A nanobody against an RNA-binding protein: a walk through the substitutions

The target was an RNA-binding protein from Gammaproteobacteria, and the sequence used may be only one domain of it. The binder was a nanobody of 114 residues, a single antibody domain that usually meets its target through three loops, CDR1, CDR2 and CDR3. Every structure here was modelled, and every verdict on binding came from a computed estimate of the interface, with nothing measured at the bench.

The target sequence: MKRHHLKIKPDYLKAILDGDKTFEIRKNDRDFQVGDRVHLYDGERYLIIRIKYITDFAQQEGYVVFSFDWIHGGVL

The starting nanobody: QVQLVESGGGLVQAEGSLRLSCLVSGDIGGFNLMGWYRQAPGKQREFVARISMTDSIKYADSVRGRFTISKDNSKKTLYLQMGSLQPEDTAVYYCRLEYSGDYWGQGTQVTVSS

Computed backbone of the complex, before any changes:
């Protein structure tokens, strides 16, 4: 299991926290895999997620889309 | 360890009202998203309403204007006020919490007679 630290725009993190956005699209330069933890930070808030499902189907080359479960989040 | 317990279901006539409650037990010391889902016999579980830590609220189109989601943080309770109930609202209603994992209650039956 790997841990990844990613920046995210505040509006994108808000959409996740509100339940509107349940996925991430990222360049797979980190070898994202199911079960990996991702620490999303927008400069104020963070959310730790665990990758639940990942695919590159119909994505631009080198990109993946993944869904996730919440682990924990708050304000730094 | 987090547990969710729904209550307030029952039998009600069409156009009637019910209030569902979901008591959250355990420590939830971070961001969370809470909501209500329902499952009618022979159908897939469907979204009803949700409320976020930023008080953003969303309703399914089928219940907008008739149902109201709310929460009372001091009682650690999520509510669903259901008005103008119709037979198609008959279902088992589930409370859901996204926090540290994905938690579901056992469900409470709502039956709307006409």
């Amino acid at each position: 299991m790997k841990r990844h630290h990613l920046k995210i725009k505040p509006d994108y993190l808000k959409a996740i926290l509100d339940g509107d956005k349940t996925f991430e699209i990222r360049k797979n330069d980190r070898d994202f895999q199911v079960g990996d933890r991702v620490h999303l930070y927008d400069g104020e808030r963070y959310l730790i997620i665990r990758i639940k499902y990942i695919t590159d189907f119909a994505q631009q080359e080198g990109y993946v889309v993944f869904s996730f479960d919440w682990i924990h989040g708050g304000v730094l | 360890q987090v547990q969710l317990v729904e209550s307030g279901g029952g039998l009600v006539q069409a156009e009637g009202s019910l209030r569902l409650s979901c008591l959250v037990s355990g420590d939830i010391g971070g961001f969370n998203l809470m909501g209500w889902y329902r499952q009618a016999p022979g159908k897939q579980r469907e979204f009803v309403a949700r409320i976020s830590m930023t008080d953003s609220i969303k309703y399914a189109d089928s219940v907008r204007g008739r149902f109201t989601i709310s929460k009372d943080n001091s009682k650690k309770t999520l509510y669903l006020q259901m008005g103008s109930l119709q037979p198609e609202d008959t279902a088992v209603y589930y409370c859901r919490l996204e926090y540290s994992g994905d938690y579901w209650g056992q469900g409470t039956q709502v039956t709307v007679s006409s």

Residues are numbered straight along each chain, not by an antibody scheme. The starting design had no dependable placement on the target. The model could fold the nanobody but could not settle how it sat, so no contact of its loops could be trusted. In each round, substitutions were made on the best design so far, which I'll call the incumbent.

The first round changed two binder residues in CDR2, S52V and S56K. The pair underperformed the incumbent in silico, and the starting design stayed. V52 gave up a small polar side chain for a greasy one, while K56 brought a positive charge. Neither the old nor the new placement was reliable, so the contacts can't explain the result.

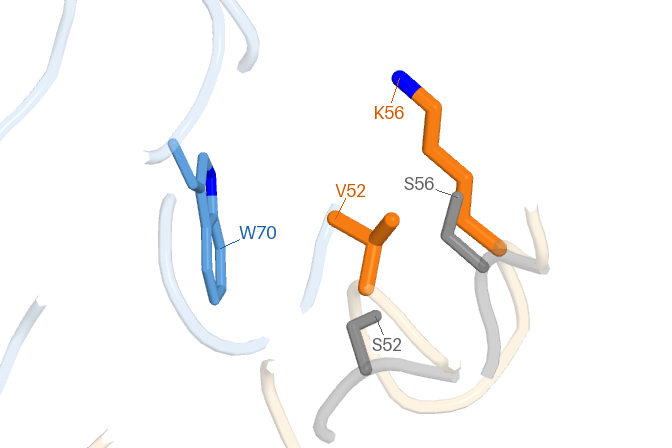
Binder substitutions S52V and S56K, with the old side chains in gray, the new ones in orange and target residue W70 in blue; the old binder is laid onto the new pose. Each close-up shows one of several predicted models, with close polar atoms joined by dashes; the text goes by what most predictions agree on, which may be fewer bonds.

Next came a single substitution in CDR3, S100A, which removed a hydroxyl and left a small side chain. The predicted effect was neutral, and the incumbent was kept. With the binder still not reliably placed, there was no telling whether residue 100 even faced the target.

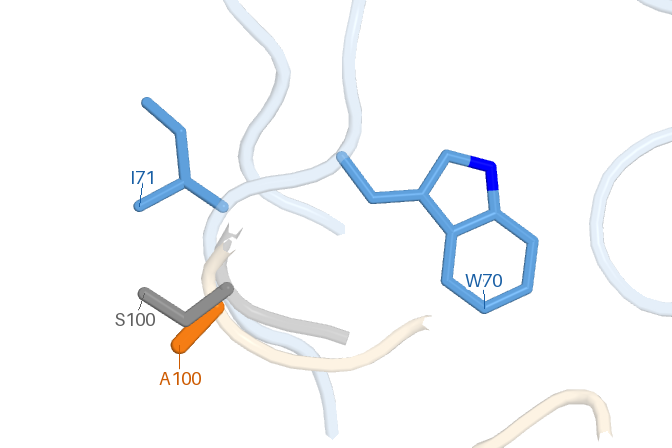
Binder substitution S100A, with target residues W70 and I71.

The third round paired N32W in CDR1 with Y99E in CDR3. Together they were computed to be unfavorable, so neither was carried forward. One put a large aromatic ring in place of a polar side chain, and the other swapped an aromatic ring for a negative charge. No trustworthy contacts existed on either side of the change, and the two effects can't be separated.

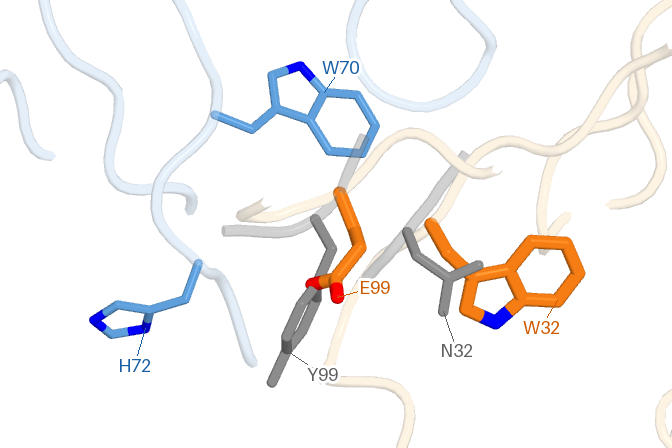
Binder substitutions Y99E and N32W, with target residues W70 and H72.

Then L33K in CDR1 was combined with Y99L in CDR3. Predicted binding was weaker, and the starting design remained the incumbent. Here a greasy side chain became charged at 33, while an aromatic one became aliphatic at 99. The placement stayed uncertain, so the loss can't be pinned on either residue.

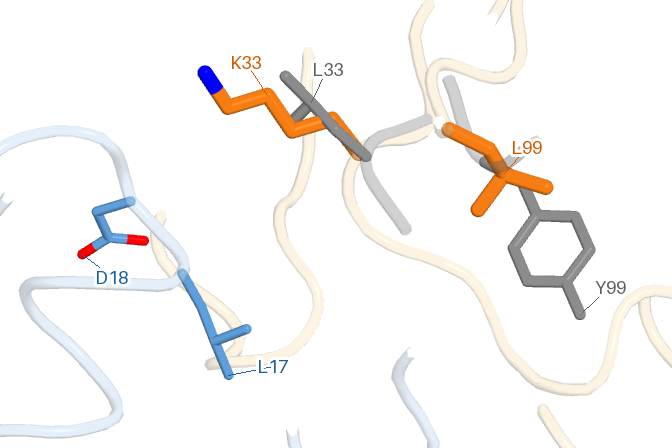
Binder substitutions L33K and Y99L, with target residues L17 and D18; the old binder is laid onto the new pose.

Round five joined G29A in CDR1 to S100L in CDR3. This pair, too, was predicted to be harmful and was dropped. S100A had made no difference by itself, so losing the serine hydroxyl was probably not the trouble; the bulk of leucine or the change at 29 might have been. The unsettled placement allowed no firmer reading.

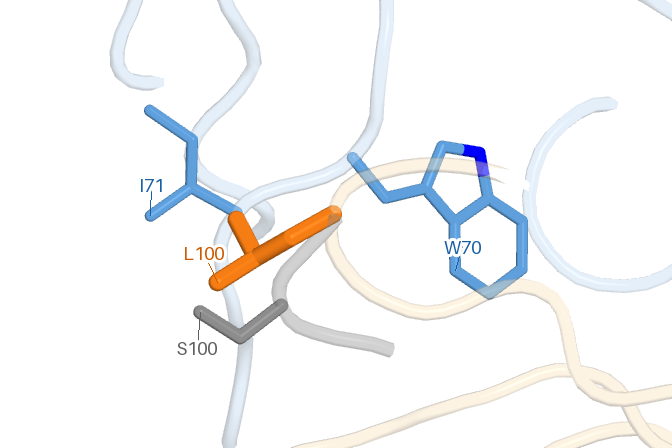
Binder substitution S100L, with target residues W70 and I71.

Round six returned to position 99 in CDR3 with one substitution, Y99K. It outperformed the incumbent in silico and became the new one. The tyrosine had no contact that could be trusted, whereas K99 was modelled lying against the target's W70. A lysine has a long aliphatic chain as well as a positive charge, and both can suit the face of an aromatic ring, which may be why it did well here. With the binder now placed more dependably, the other loops could be read too.

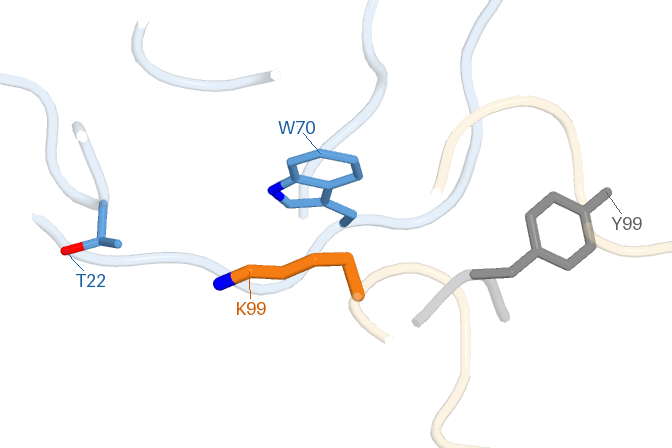
Binder substitution Y99K, with target residues T22 and W70; the old binder is laid onto the new pose.

The seventh round made G29Y in CDR1 and K99I in CDR3. Predicted binding was far weaker, and the incumbent held its place. Before the change, G29 only grazed the target's H72 and G73, while K99 rested on W70. Afterward the model no longer placed either residue with confidence. Isoleucine lacks lysine's charge and reach, and tyrosine is far bulkier than glycine; either could have contributed.

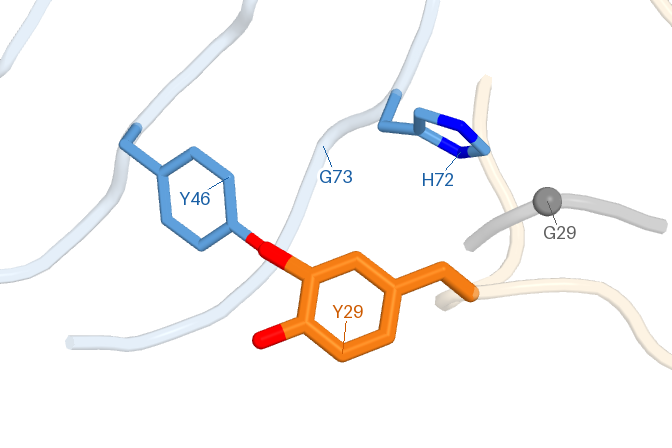
Binder substitution G29Y, with target residues Y46, H72 and G73.

Round eight tried M34R in CDR1 with K99Y in CDR3. The predicted effect was negative, so K99 and M34 stayed. Position 34 had no lasting contact before or after. At 99, the lysine's packing on W70 shrank to a light touch on W70 and I71. The binder's F31 also lost its packing on W70, though its backbone gained a hydrogen bond with the backbone of G73. R50 of the binder shifted as well, packing on G19 and hydrogen-bonding to the backbone of D18. The weaker hold on W70 is a plausible reason for the loss.

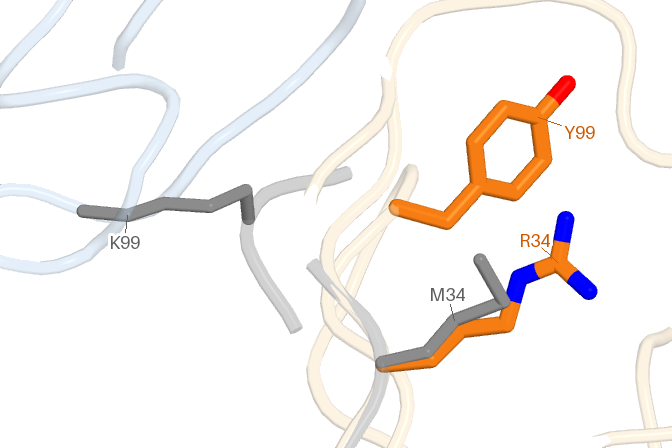
Binder substitutions K99Y and M34R, the old binder laid onto the new pose, with no target residue close enough to be drawn.

S100A was then tested again, this time on the design carrying K99. Once more it was predicted to be harmless, without being an improvement, and the incumbent stayed. S100 had made only slight contact with the target's W70, I71 and H72; A100 kept the first two and lost H72. So little was at stake in that contact that the flat result is unsurprising.

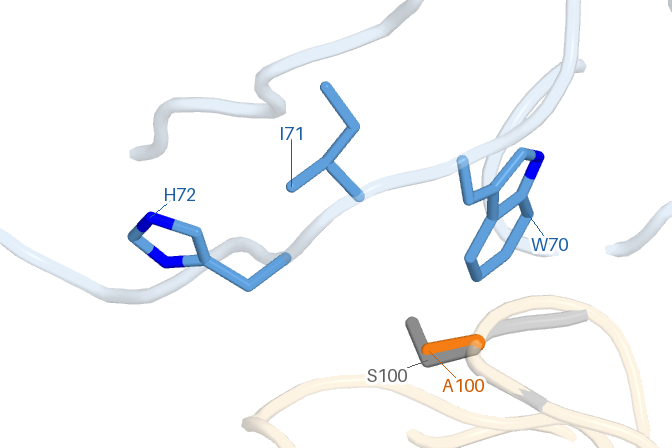
Binder substitution S100A, with target residues W70, I71 and H72.

Round ten placed a polar side chain in CDR1 with G30N. It underperformed the incumbent in silico and was set aside. G30 had brushed against the target's G73, and N30 held no lasting contact at all. The added side chain apparently found no partner to pay for its presence.

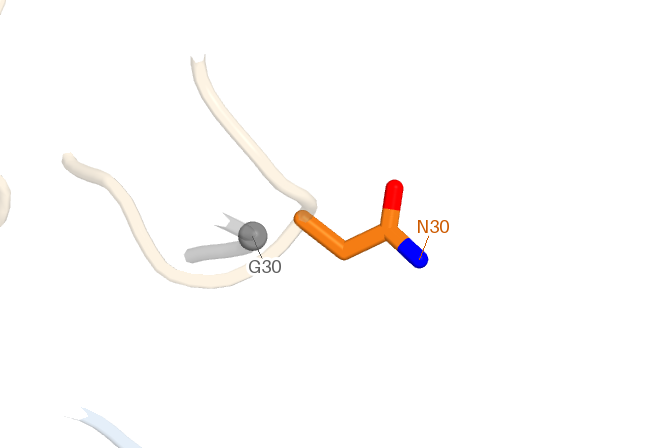
Binder substitution G30N, the old binder laid onto the new pose, with no target residue close enough to be drawn.

The following round changed two CDR2 residues, S56R and K58G. The pair was computed to be unfavorable, and the incumbent continued unchanged. S56 had packed on the target's D18. R56 kept that contact, reached D20 and formed a salt bridge with it. But K58 had already held a salt bridge with D20, and G58 touched nothing steadily. In effect one positive charge replaced another, and the exchange did not pay; the contacts alone don't show why.

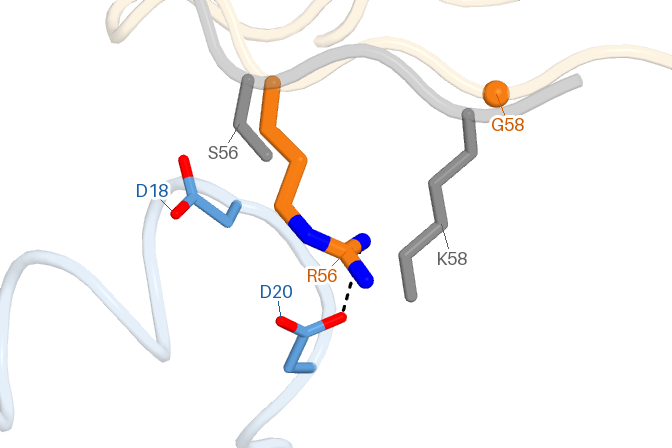
Binder substitutions S56R and K58G, with target residues D18 and D20.

Round twelve enlarged two side chains, with F31W in CDR1 and S52Y in CDR2. Predicted binding was far weaker, so both were rejected. F31 had packed on the target's L17, W70, G73 and G74, and S52 had packed on D18 and hydrogen-bonded to it. With the larger residues, the model lost its confident placement. Crowding is a reasonable suspicion, but the two substitutions can't be told apart.

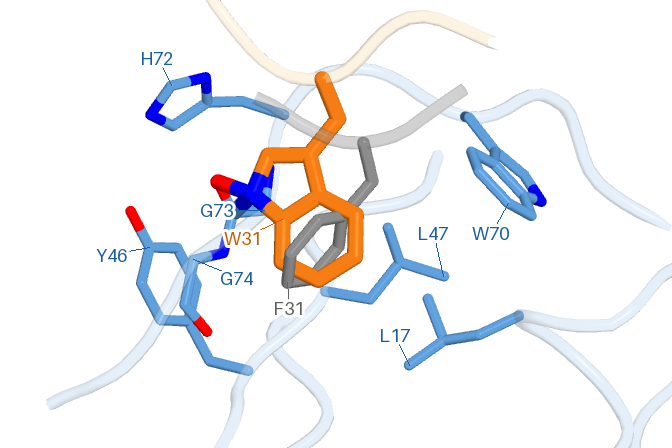
Binder substitution F31W, with target residues L17, Y46, L47, W70, H72, G73 and G74.

Round thirteen changed neighbors in CDR3, E98I and K99Y. The predicted effect was about nil, and the incumbent was retained. E98 had no steady contact, but I98 packed on W70, while Y99 kept only a faint touch on W70, I71 and H72 where K99 had packed. F31 again let go of W70, this time packing on V75 and gaining a backbone hydrogen bond with G73. R50 hydrogen-bonded to the backbone of D18. The greasy I98 may have made up for the lysine's lost packing on the aromatic ring.

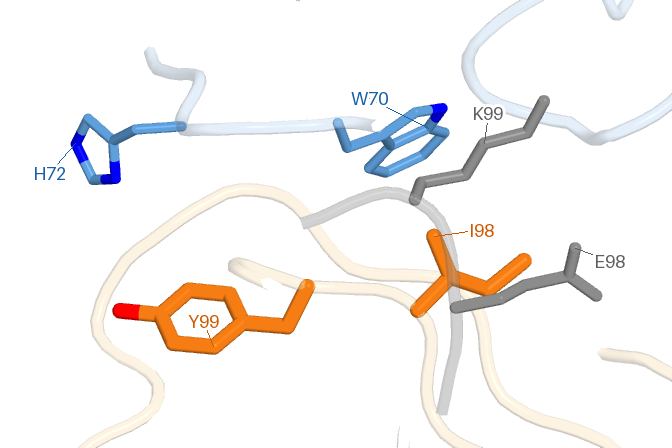
Binder substitutions K99Y and E98I, with target residues W70 and H72; the old binder is laid onto the new pose.

Round fourteen paired F31A in CDR1 with S56D in CDR2. Together they were predicted to be helpful, and both were carried forward. A31 gave up F31's packing on L17 and G74 but still met W70 and G73, and its backbone formed a hydrogen bond with the backbone of G73. D56 still packed on D18, yet it set a negative charge near two others, D18 and D20, which is normally a cost. The contacts don't settle which substitution helped, or whether one covered for the other.

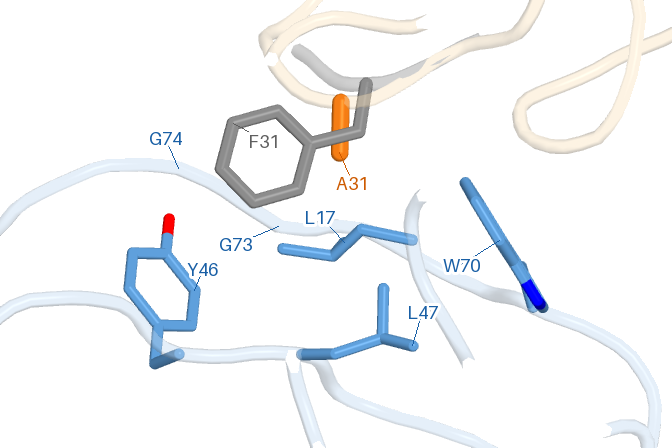
Binder substitution F31A, with target residues L17, Y46, L47, W70, G73 and G74.

The next round made a small trim in CDR2, T54S. The predicted effect was negative, so T54 stayed in the incumbent. Threonine had packed on the target's K14 and L17 and hydrogen-bonded to D18. Serine kept the hydrogen bond but lost the packing. The two residues differ by one methyl group, so that methyl probably mattered for the fit against K14 and L17.

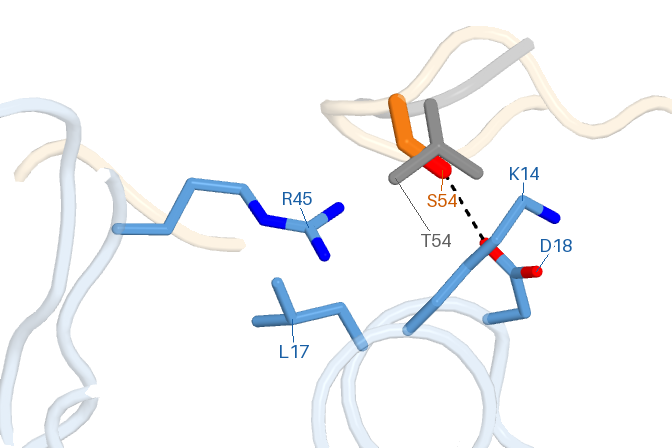
Binder substitution T54S, with target residues K14, L17, D18 and R45.

Round sixteen tested K58N in CDR2 without a partner. It was predicted to be strongly harmful, and K58 was kept. The lysine had formed a salt bridge with the target's D20. Asparagine is polar but carries no charge, so it could not replace that bridge, and the model lost its confident placement of the binder. Losing the charge is the likeliest reason.

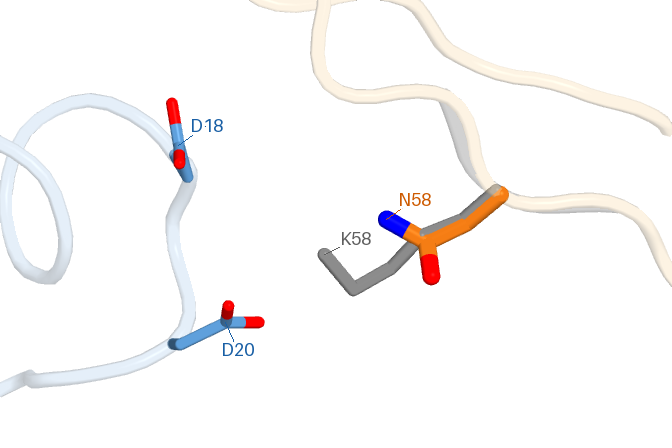
Binder substitution K58N, with target residues D18 and D20; the variant is laid onto the earlier design's pose.

Round seventeen combined L33Q in CDR1 with D56Y in CDR2. Predicted binding was far weaker, and the incumbent survived again. L33 had packed on the target's D18, as had D56 despite its matching charge. Neither new residue was placed dependably. Since the two changed together, the loss says little about either one alone.

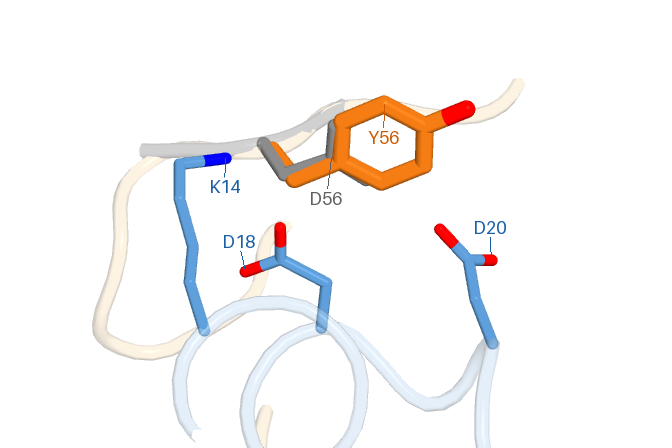
Binder substitution D56Y, with target residues K14, D18 and D20; the variant is laid onto the earlier design's pose.

Round eighteen brought G30Q in CDR1 and S100A in CDR3. The pair outperformed the incumbent in silico and replaced it. G30 had only skimmed H72 and G73, while Q30 packed on G74. A100 kept light contact with W70 and I71 and lost H72. S100A had twice been neutral on earlier incumbents, so G30Q is the likelier source of the gain, though it was never tested alone. Glutamine's extra length over asparagine may explain why it found a contact that N30 did not.

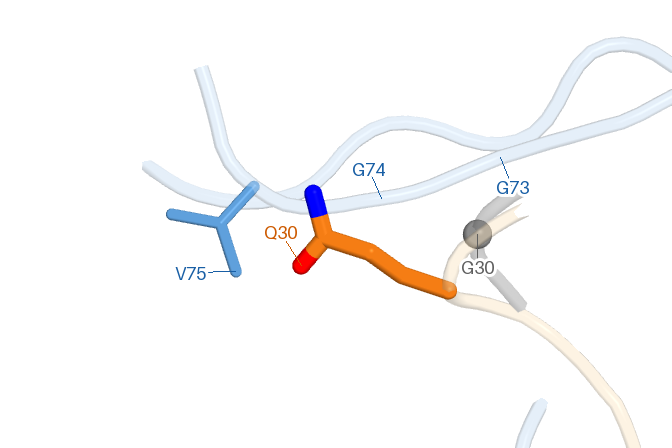
Binder substitution G30Q, with target residues G73, G74 and V75.

That was the last round, and its design was the best of the series. It carried G30Q, F31A, S56D, Y99K and S100A, and its predicted binding was far stronger than the starting design's, with a confidently modelled interface.

The final nanobody: QVQLVESGGGLVQAEGSLRLSCLVSGDIGQANLMGWYRQAPGKQREFVARISMTDDIKYADSVRGRFTISKDNSKKTLYLQMGSLQPEDTAVYYCRLEKAGDYWGQGTQVTVSS

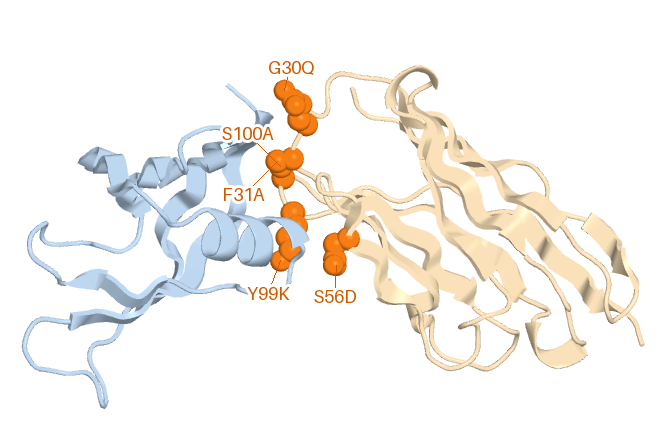
The whole final complex, with the target in pale blue, the binder in pale orange and the side chains that differ from the start as orange spheres.

So what did this target seem to want? First, the predictions favor positive charge facing D20. In the final model, R50 and K58 of the binder both formed salt bridges with it. K58N alone was a large loss, and K58G lost too, even with an arginine added at 56. R50 was never varied, so its case rests on its contact only.

Around D18, L17 and K14, they favor a compact CDR2. S52 hydrogen-bonded to D18, and T54 did the same while packing on K14 and L17. T54S was costly by itself; valine and tyrosine at 52 appeared only in losing pairs. M53, never varied, packed on L17 and G74. L33 packed on D18, and its lysine and glutamine versions also lost, though always with a partner.

At W70, the predictions favor lysine at 99. Tyrosine there was weaker in one pair and neutral in another, where I98 also packed on the ring. Alongside, position 31 can be small, since A31 kept W70 and G73 within reach, and glutamine at 30 looks better than asparagine. Position 100 accepts serine or alanine equally.

What to avoid is less certain: bulk at 29, 31 or 52, and leucine at 100, all of which failed only in company. D56 remains an open question, because it sits close to like charges yet arrived in a winning pair. Testing it alone would be a sensible next experiment, as would measuring whether the final design binds at all.